The target is basic phospholipase A2 1 from Naja melanoleuca.

Target sequence: NLYQFKNMIHCTVPNRPWWHFANYGCYCGRGGKGTPVDDLDRCCQIHDKCYDEAEKISGCWPYIKTYTYESCQGTLTCKDGGKCAASVCDCDRVAANCFARATYNDKNYNIDFNARCQ

Starting antibody Fv, numbered sequentially along each chain: VH: QVQLQQSGPRLVRPSQTLSLTCAISGDSITSRYSSWSWIRQSPSRGLEWLGRTYLRVSWRNDYAVSVKSRITVNPDTSRNQFTLQLNSVTPEDTALYYCARMERESRLSGFAFHYWGQGTLVTVSS VL: QSALTQPASVSGSPGQSITISCTGTSSDIRDGVYLSWYQQHPDKAPKVLLYEVSLRPSGVSSRFSGSKSGNTASLTISGLQAEDQADYHCSSLTENFRTVFGGGTKLTVL

Here is the predicted structure of the unmutated complex.
């Protein structure tokens, strides 16, 4: 669920609050179109697509599904065997690690979505 | 601003199908950030969520276990509205029926019913 | 049958604080992700007071606060006012995007 994803972000990017990744570029947040503005935005695009694939699983709602994982004791590790929980957890794990590797460009926070994300 | 306008009959006979319509203005039924629900209220059961329809990759429906065998919620994208069909009604289906939109309050949080129709009191009796 | 249990009624005097409880299963409350509270005056549709346990929509007074512990969520109304007399409903968005409501609590302001 989103609480668990926020916790993963805290583990991999402890220097930034989670809301810095909630309104960034074209894909980090509620947006979902256009060319990603940088590598961090590309992490979000991949995460959006990952959620779209998980939603194809019957009764799977990625924002709500509670999964089981180990956090902040080393590597993020997903523990579920169920198809929905495992898929959503993997989406979030990959994204949190992707955020840790990407450069954060302050100029790409809160961009003009209608002008920049065609 | 979002508005939900309900219509449909107020009296339905037992064993018939209850049909209600909710017309949406100020938002699209195809919005990926919203879902469209029917909720009813009676003195004996309080608020009872019945089901929802929404578009993600494809149209999806979720129904309450108590009515799953009798309910259909259908979107109509051309008219920007959605309907409730509840089959084989009994007097226990007498209630005040609401349509409601559930949406995220912000980019990272939400899931509340901020917009409700005005309600339609439906009586099921002979 | 409500999936969430609330007291049928609570009462308080102007200026006091009151708390309304909402108890459910671990899947509905403890592990549940999106819990909301609604205020309903007579002959009106419900109005959201809190979402995500404790967040207030724009225009909702800071007198309304929420918390969750174990399988119980709580709505607290401080500085009770006459207009707070209404029905209060808790709701949870459960696994597989299903919604459950509490039975409702009638608040009387004495």
């Amino acid at each position: 669920n989103l609480y668990q994803f926020k916790n993963m972000i805290h583990c991999t990017v402890p220097n930034r609050p989670w809301w810095h990744f909630a309104n960034y570029g074209c894909y980090c947040g509620r947006g979902g179109k256009g060319t990603p503005v940088d590598d961090l935005d590309r992490c979000c695009q991949i995460h959006d697509k990952c959620y779209d694939e998980a939603e194809k699983i019957s009764g799977c709602w990625p924002y709500i599904k509670t999964y089981t994982y180990e956090s902040c004791q080393g590597t993020l590790t997903c523990k579920d065997g169920g198809k929905c929980a495992a898929s959503v957890c993997d989406c979030d794990r990959v994204a949190a690690n992707c955020f840790a590797r990407a450069t954060y460009n302050d100029k790409n926070y809160n961009i003009d979505f209608n002008a920049r994300c065609q | 601003q979002v508005q939900l306008q309900q219509s449909g009959p107020r009296l339905v006979r037992p064993s018939q199908t209850l049909s209600l319509t909710c017309a949406i203005s100020g938002d699209s039924i195809t919005s990926r950030y919203s879902s469209w629900s029917w909720i009813r209220q009676s003195p004996s059961r309080g608020l009872e969520w019945l089901g929802r329809t929404y578009l993600r990759v494809s149209w999806r429906n979720d129904y309450a276990v108590s009515v799953k065998s009798r309910i259909t919620v259908n979107p109509d994208t051309s008219r920007n509205q959605f309907t409730l069909q509840l089959n084989s009604v009994t007097p226990e289906d007498t209630a005040l029926y609401y349509c409601a939109r559930m949406e995220r309050e912000s980019r990272l949080s939400g899931f509340a019913f901020h917009y409700w129709g005005q309600g339609t009191l439906v009586t099921v009796s002979s | 049958q409500s999936a969430l249990t609330q007291p049928a009624s609570v009462s308080g005097s102007p200026g006091q604080s009151i708390t309304i409880s909402c108890t459910g299963t671990s899947s509905d409350i403890r592990d549940g992700v999106y819990l909301s509270w609604y205020q309903q005056h007579p002959d009106k549709a419900p109005k959201v007071l809190l979402y995500e346990v404790s967040l207030r929509p724009s225009g909702v007074s800071s007198r309304f606060s929420g918390s969750k512990s174990g399988n119980t969520a709580s709505l607290t109304i401080s500085g009770l006012q006459a207009e707070d007399q209404a029905d209060y409903h808790c709701s949870s968005l459960t696994e597989n995007f299903r919604t459950v409501f509490g039975g409702g609590t009638k608040l009387t302001v004495l």

All structures and binding outcomes here are predictions, with no experiments behind them.

The first variant makes the replacements VL E52I and T94F in the starting design, the initial reference, and is predicted to weaken binding. VL Glu52 originally grazes target Lys6, and VL Thr94 grazes target Ile64. The variant cannot be placed reliably on the target, so its contacts offer no explanation, and the reference stands.

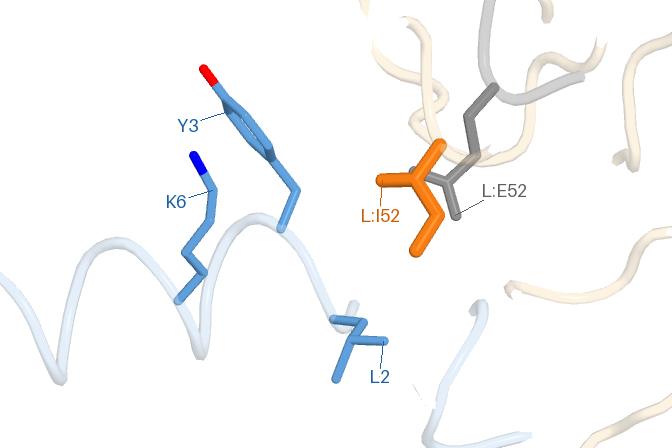
VL E52I near target Leu2, Tyr3 and Lys6, with the old side chain gray, the new one orange and target residues blue. The close-ups each come from a single predicted structure, whose polar contacts are dashed; only those that persist from model to model count as bonds in the text.

VH S35I and R107Y together are predicted to strengthen binding. In CDR-H3, Arg107 only brushes target Gly29, whereas tyrosine lies against target Ala22, Cys28, Gly29 and Cys44, hydrogen-bonds to His47 and forms a main-chain hydrogen bond with Ala22. VH position 35 makes no consistent contact either way, and VH Val57 loosens from target Asp52. A ring with a polar tip probably suits this pocket, although neither replacement is tested alone. This variant becomes the reference.

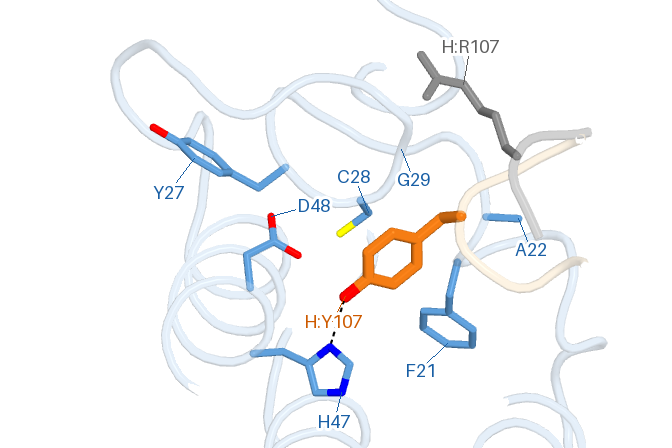
VH R107Y among target Ala22, Cys28, Gly29 and His47.

VH V57W is computed to be probably unfavorable. Tryptophan rests on target Asp52 and Lys56, which valine hardly reaches. Elsewhere, VH Arg32 gains a salt bridge with target Asp48, but VH Arg60 loses its hydrogen bond to the target Glu55 backbone and VH Arg104 leaves target Tyr63. The added bulk may disturb more than it contributes, and valine is kept.

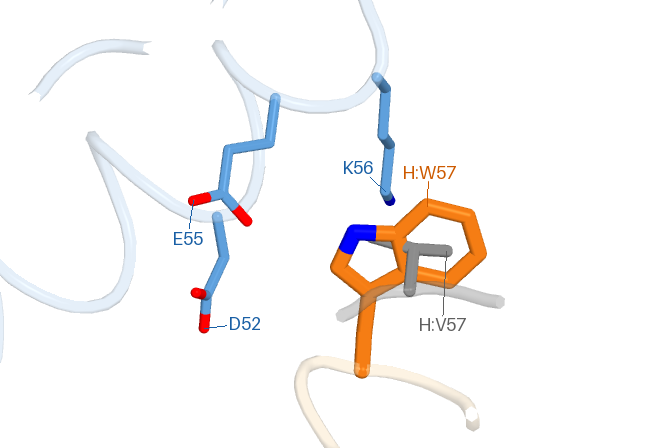
VH V57W beside target Asp52, Glu55 and Lys56.

With VH S31N, L55Y and S109T plus VL V33S, predicted affinity is higher. VH Thr109 sits against target Trp18, which serine only skims, plausibly because the extra methyl group reaches the indole. The other new residues make no lasting contact, and VL Ser33 gives up valine's contact with target Tyr3. VH Tyr33 meanwhile gains a hydrogen bond to the target Gly31 backbone. No single replacement can be credited, and all four enter the reference.

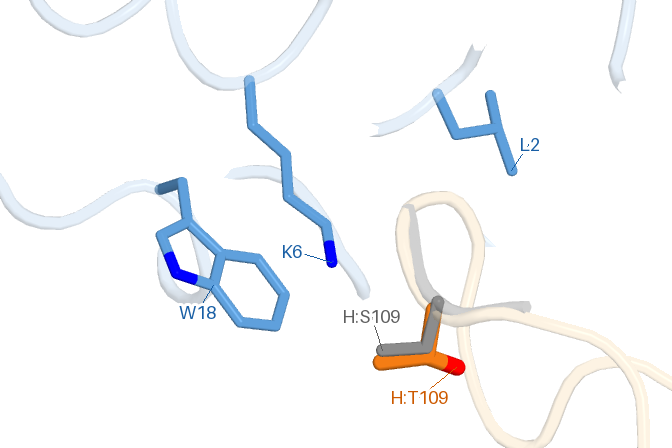
VH S109T near target Leu2, Lys6 and Trp18.

Combining VH N31S and T109S with VL R30G and N96G is expected to reduce affinity. VH Ser109 keeps only marginal contact with target Trp18, VL Gly30 loses arginine's light touch on target Ile64 and Thr66, and VL position 96 stays peripheral. VH Tyr33 also trades target Gly31 for Tyr63. These losses may outweigh a new hydrogen bond from VH Tyr54 to target Trp61. The reference is unchanged.

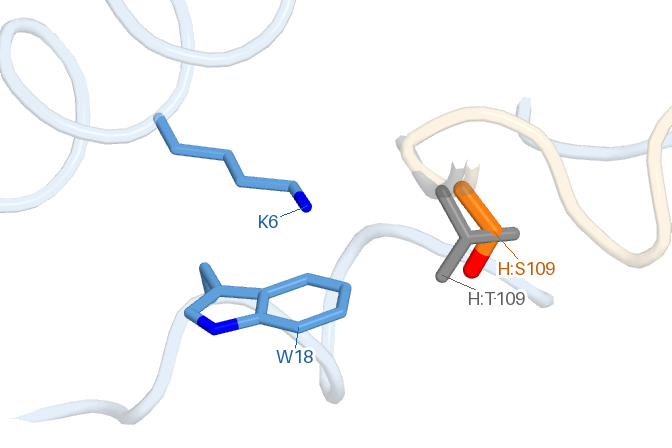
VH T109S beside target Lys6 and Trp18.

With VH R56Y, the modelled interaction gets much weaker. The CDR-H2 arginine forms a salt bridge with target Glu55, which a neutral tyrosine cannot reproduce. No dependable binding mode emerges for the variant, so the lost charge pair is an inferred cause. Arginine stays.

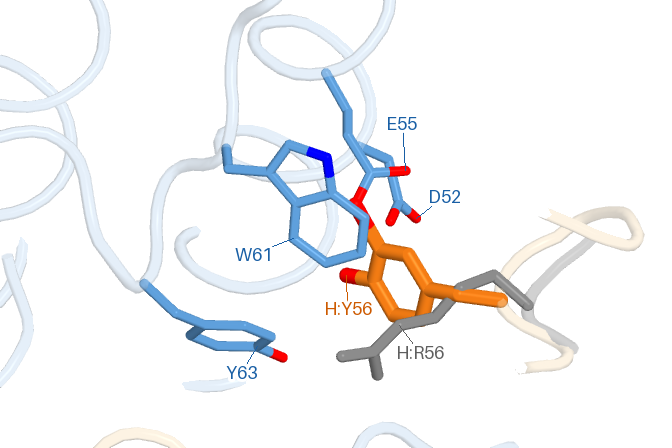
VH R56Y near target Asp52, Glu55, Trp61 and Tyr63, with the old binder superimposed on the new pose.

VH Y54V, T109S and F111R with VL N96S are computed to be strongly unfavorable. VH Phe111 lies against target Tyr63, which arginine scarcely meets, and VH Ser109 lets go of target Trp18. VH position 54 and VL position 96 remain at the fringe of target Trp61. Poorer nonpolar contact with the aromatic rings of target Trp18 and Tyr63 is a plausible cause, but the effects cannot be separated. None of the replacements is kept.

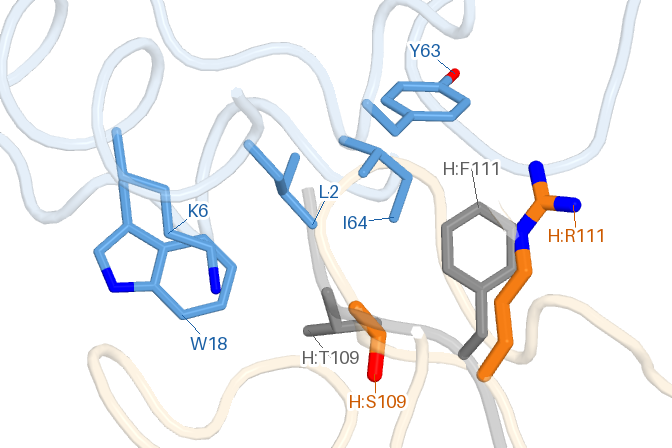
VH T109S and F111R with target Leu2, Trp18, Tyr63 and Ile64.

For the variant carrying VH R32Y, Y54S, R56K and Y107F, predicted affinity is much lower. The antibody shifts, and VH Phe107, lacking the hydroxyl, leaves target His47 for Leu2, Lys6 and Trp18. VH Tyr32 meets target Gly31 and Gly32 in place of arginine's salt bridge with Asp52, and VH Ser54 loses a faint contact with target Trp61. VH Lys56 pairs with both target Asp52 and Glu55, which makes VH positions 32 and 107 the likelier sources of the decline. The reference is retained.

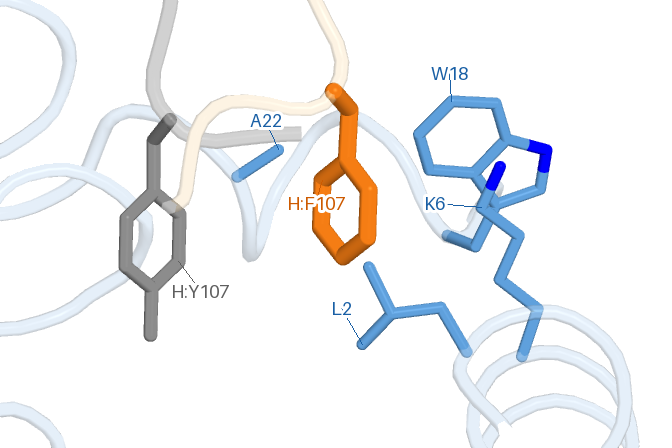
VH Y107F near target Leu2, Lys6, Trp18 and Ala22, with the old binder overlaid on the new pose.

VH R56Y, Y107R, T109S and F111L are predicted to weaken binding greatly. They replace the residues that engage target Glu55, His47, Trp18 and Tyr63, respectively, and the resulting complex is too uncertain to interpret. Because VH R56Y alone carries a large predicted penalty, the variant says little about the other three replacements. It is discarded.

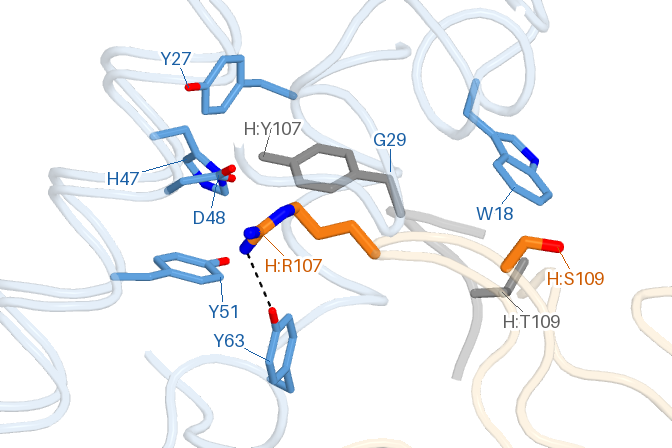
VH Y107R and T109S with target Trp18, Gly29, His47, Asp48 and Tyr63.

VL L93I is expected to enhance affinity slightly. In CDR-L3, leucine rests on target Ile64 while isoleucine only grazes it, and elsewhere VL Leu55 settles against target Trp18. The local contacts do not explain the gain, which may reflect a small adjustment across the interface. The variant becomes the reference.

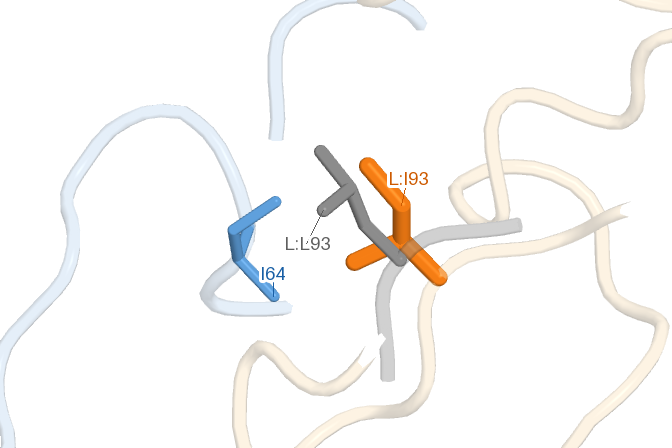
VL L93I beside target Ile64.

With VH L108Y, the modelled interaction gets weaker. Leucine nestles among target Phe5, Lys6, Ile9, Trp18 and Phe21, with its backbone hydrogen-bonded to Lys6. Tyrosine makes only a glancing contact with target Ala22, and the antibody shifts, bringing VH Glu105 near the like-charged target Asp48. This largely hydrophobic site appears to suit a compact aliphatic group better than a longer, polar ring. Leucine is kept.

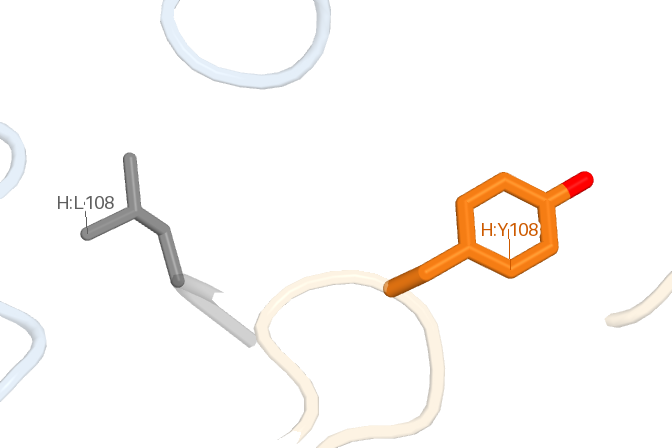
VH L108Y, with the old binder superimposed on the new pose.

VH V57S leaves predicted affinity about the same. Serine gives up valine's contact with target Asp52, while VH Glu103 reaches target Arg30 and VL Tyr34 reaches target Tyr3. The valine contact thus seems dispensable or readily offset. The replacement is not carried forward.

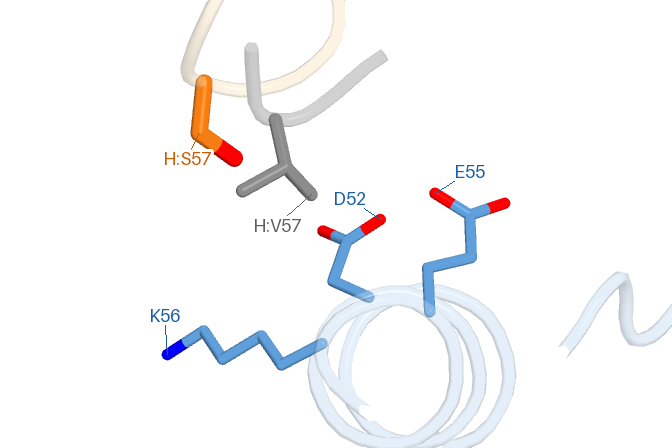
VH V57S near target Asp52, Glu55 and Lys56.

VH S106G is computed to be roughly neutral. Serine lies against target Ala22, whereas glycine just brushes target Leu2. VH Tyr107 loses its hydrogen bond to target His47, but VH Arg104 gains a salt bridge with target Glu55 and VH Glu105 hydrogen-bonds to the target Gly29 backbone. These changes may cancel, and the reference stays as it is.

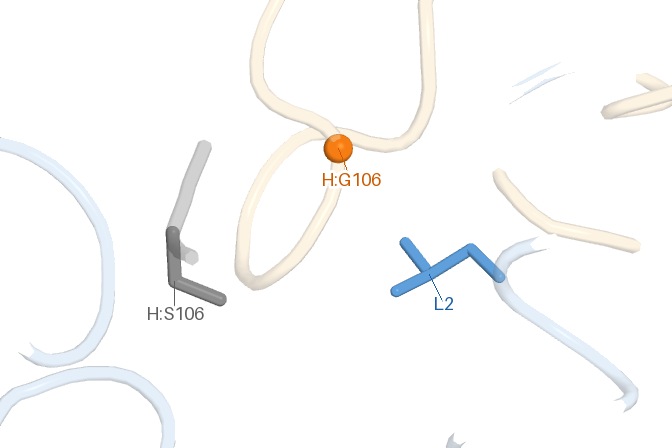
VH S106G near target Leu2, with the old binder overlaid on the new pose.

VL T94Y is expected to reduce affinity. Both side chains make only slight contact with target Ile64. Elsewhere, VH Tyr107 loses target Cys28 and its hydrogen bond to His47, and VH Tyr33 moves from target Arg30 to Gly32. The cost appears indirect and is consistent with the earlier variant containing VL T94F, suggesting that an aromatic ring fits poorly here. Threonine is retained.

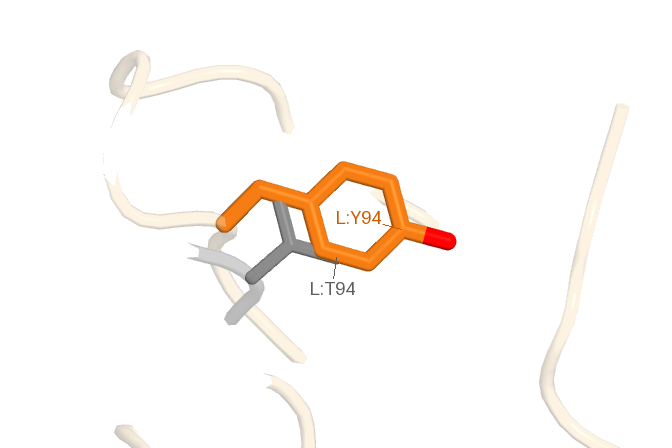
Close-up of VL T94Y.

The best design overall is the reference established by VL L93I, which also carries VH S31N, S35I, L55Y, R107Y and S109T and VL V33S. Its predicted affinity is much higher than that of the starting design, and its interface is modelled with moderate confidence.

Final sequences: VH: QVQLQQSGPRLVRPSQTLSLTCAISGDSITNRYSIWSWIRQSPSRGLEWLGRTYYRVSWRNDYAVSVKSRITVNPDTSRNQFTLQLNSVTPEDTALYYCARMERESYLTGFAFHYWGQGTLVTVSS VL: QSALTQPASVSGSPGQSITISCTGTSSDIRDGSYLSWYQQHPDKAPKVLLYEVSLRPSGVSSRFSGSKSGNTASLTISGLQAEDQADYHCSSITENFRTVFGGGTKLTVL

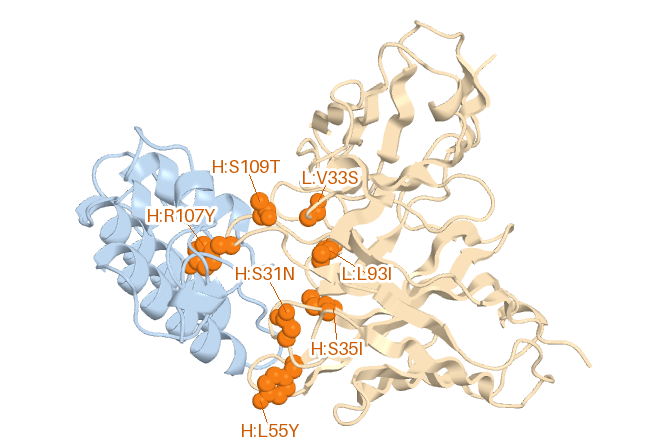
The final complex, with the target pale blue, the antibody pale orange and side chains that differ from the start as orange spheres.

The predictions favor a CDR-H3 that fills the target's hydrophobic cavity. Tyrosine at VH 107 supplies a ring against target Ala22, Cys28 and Gly29 and a hydrogen bond to His47, although that bond can apparently be offset. Leucine at VH 108 fits among target Phe5, Ile9, Trp18 and Phe21. Threonine at VH 109 on target Trp18 and phenylalanine at VH 111 on target Tyr63 also appear preferred, but, like VH Tyr107, are supported only by combined replacements.

Around this core, the models favor positive charge facing the target's acidic helix, most clearly VH Arg56 at Glu55 and more tentatively VH Arg32 at Asp52. VL Tyr34 and Phe97, never varied, add aromatic contacts with the target loop bearing Trp61, Tyr63 and Ile64. Isoleucine has a slight edge at VL 93, while VH 57 tolerates serine and VH 106 glycine. The predictions argue against tyrosine at VH 56 or VH 108, aromatic residues at VL 94 and, less certainly, tryptophan at VH 57.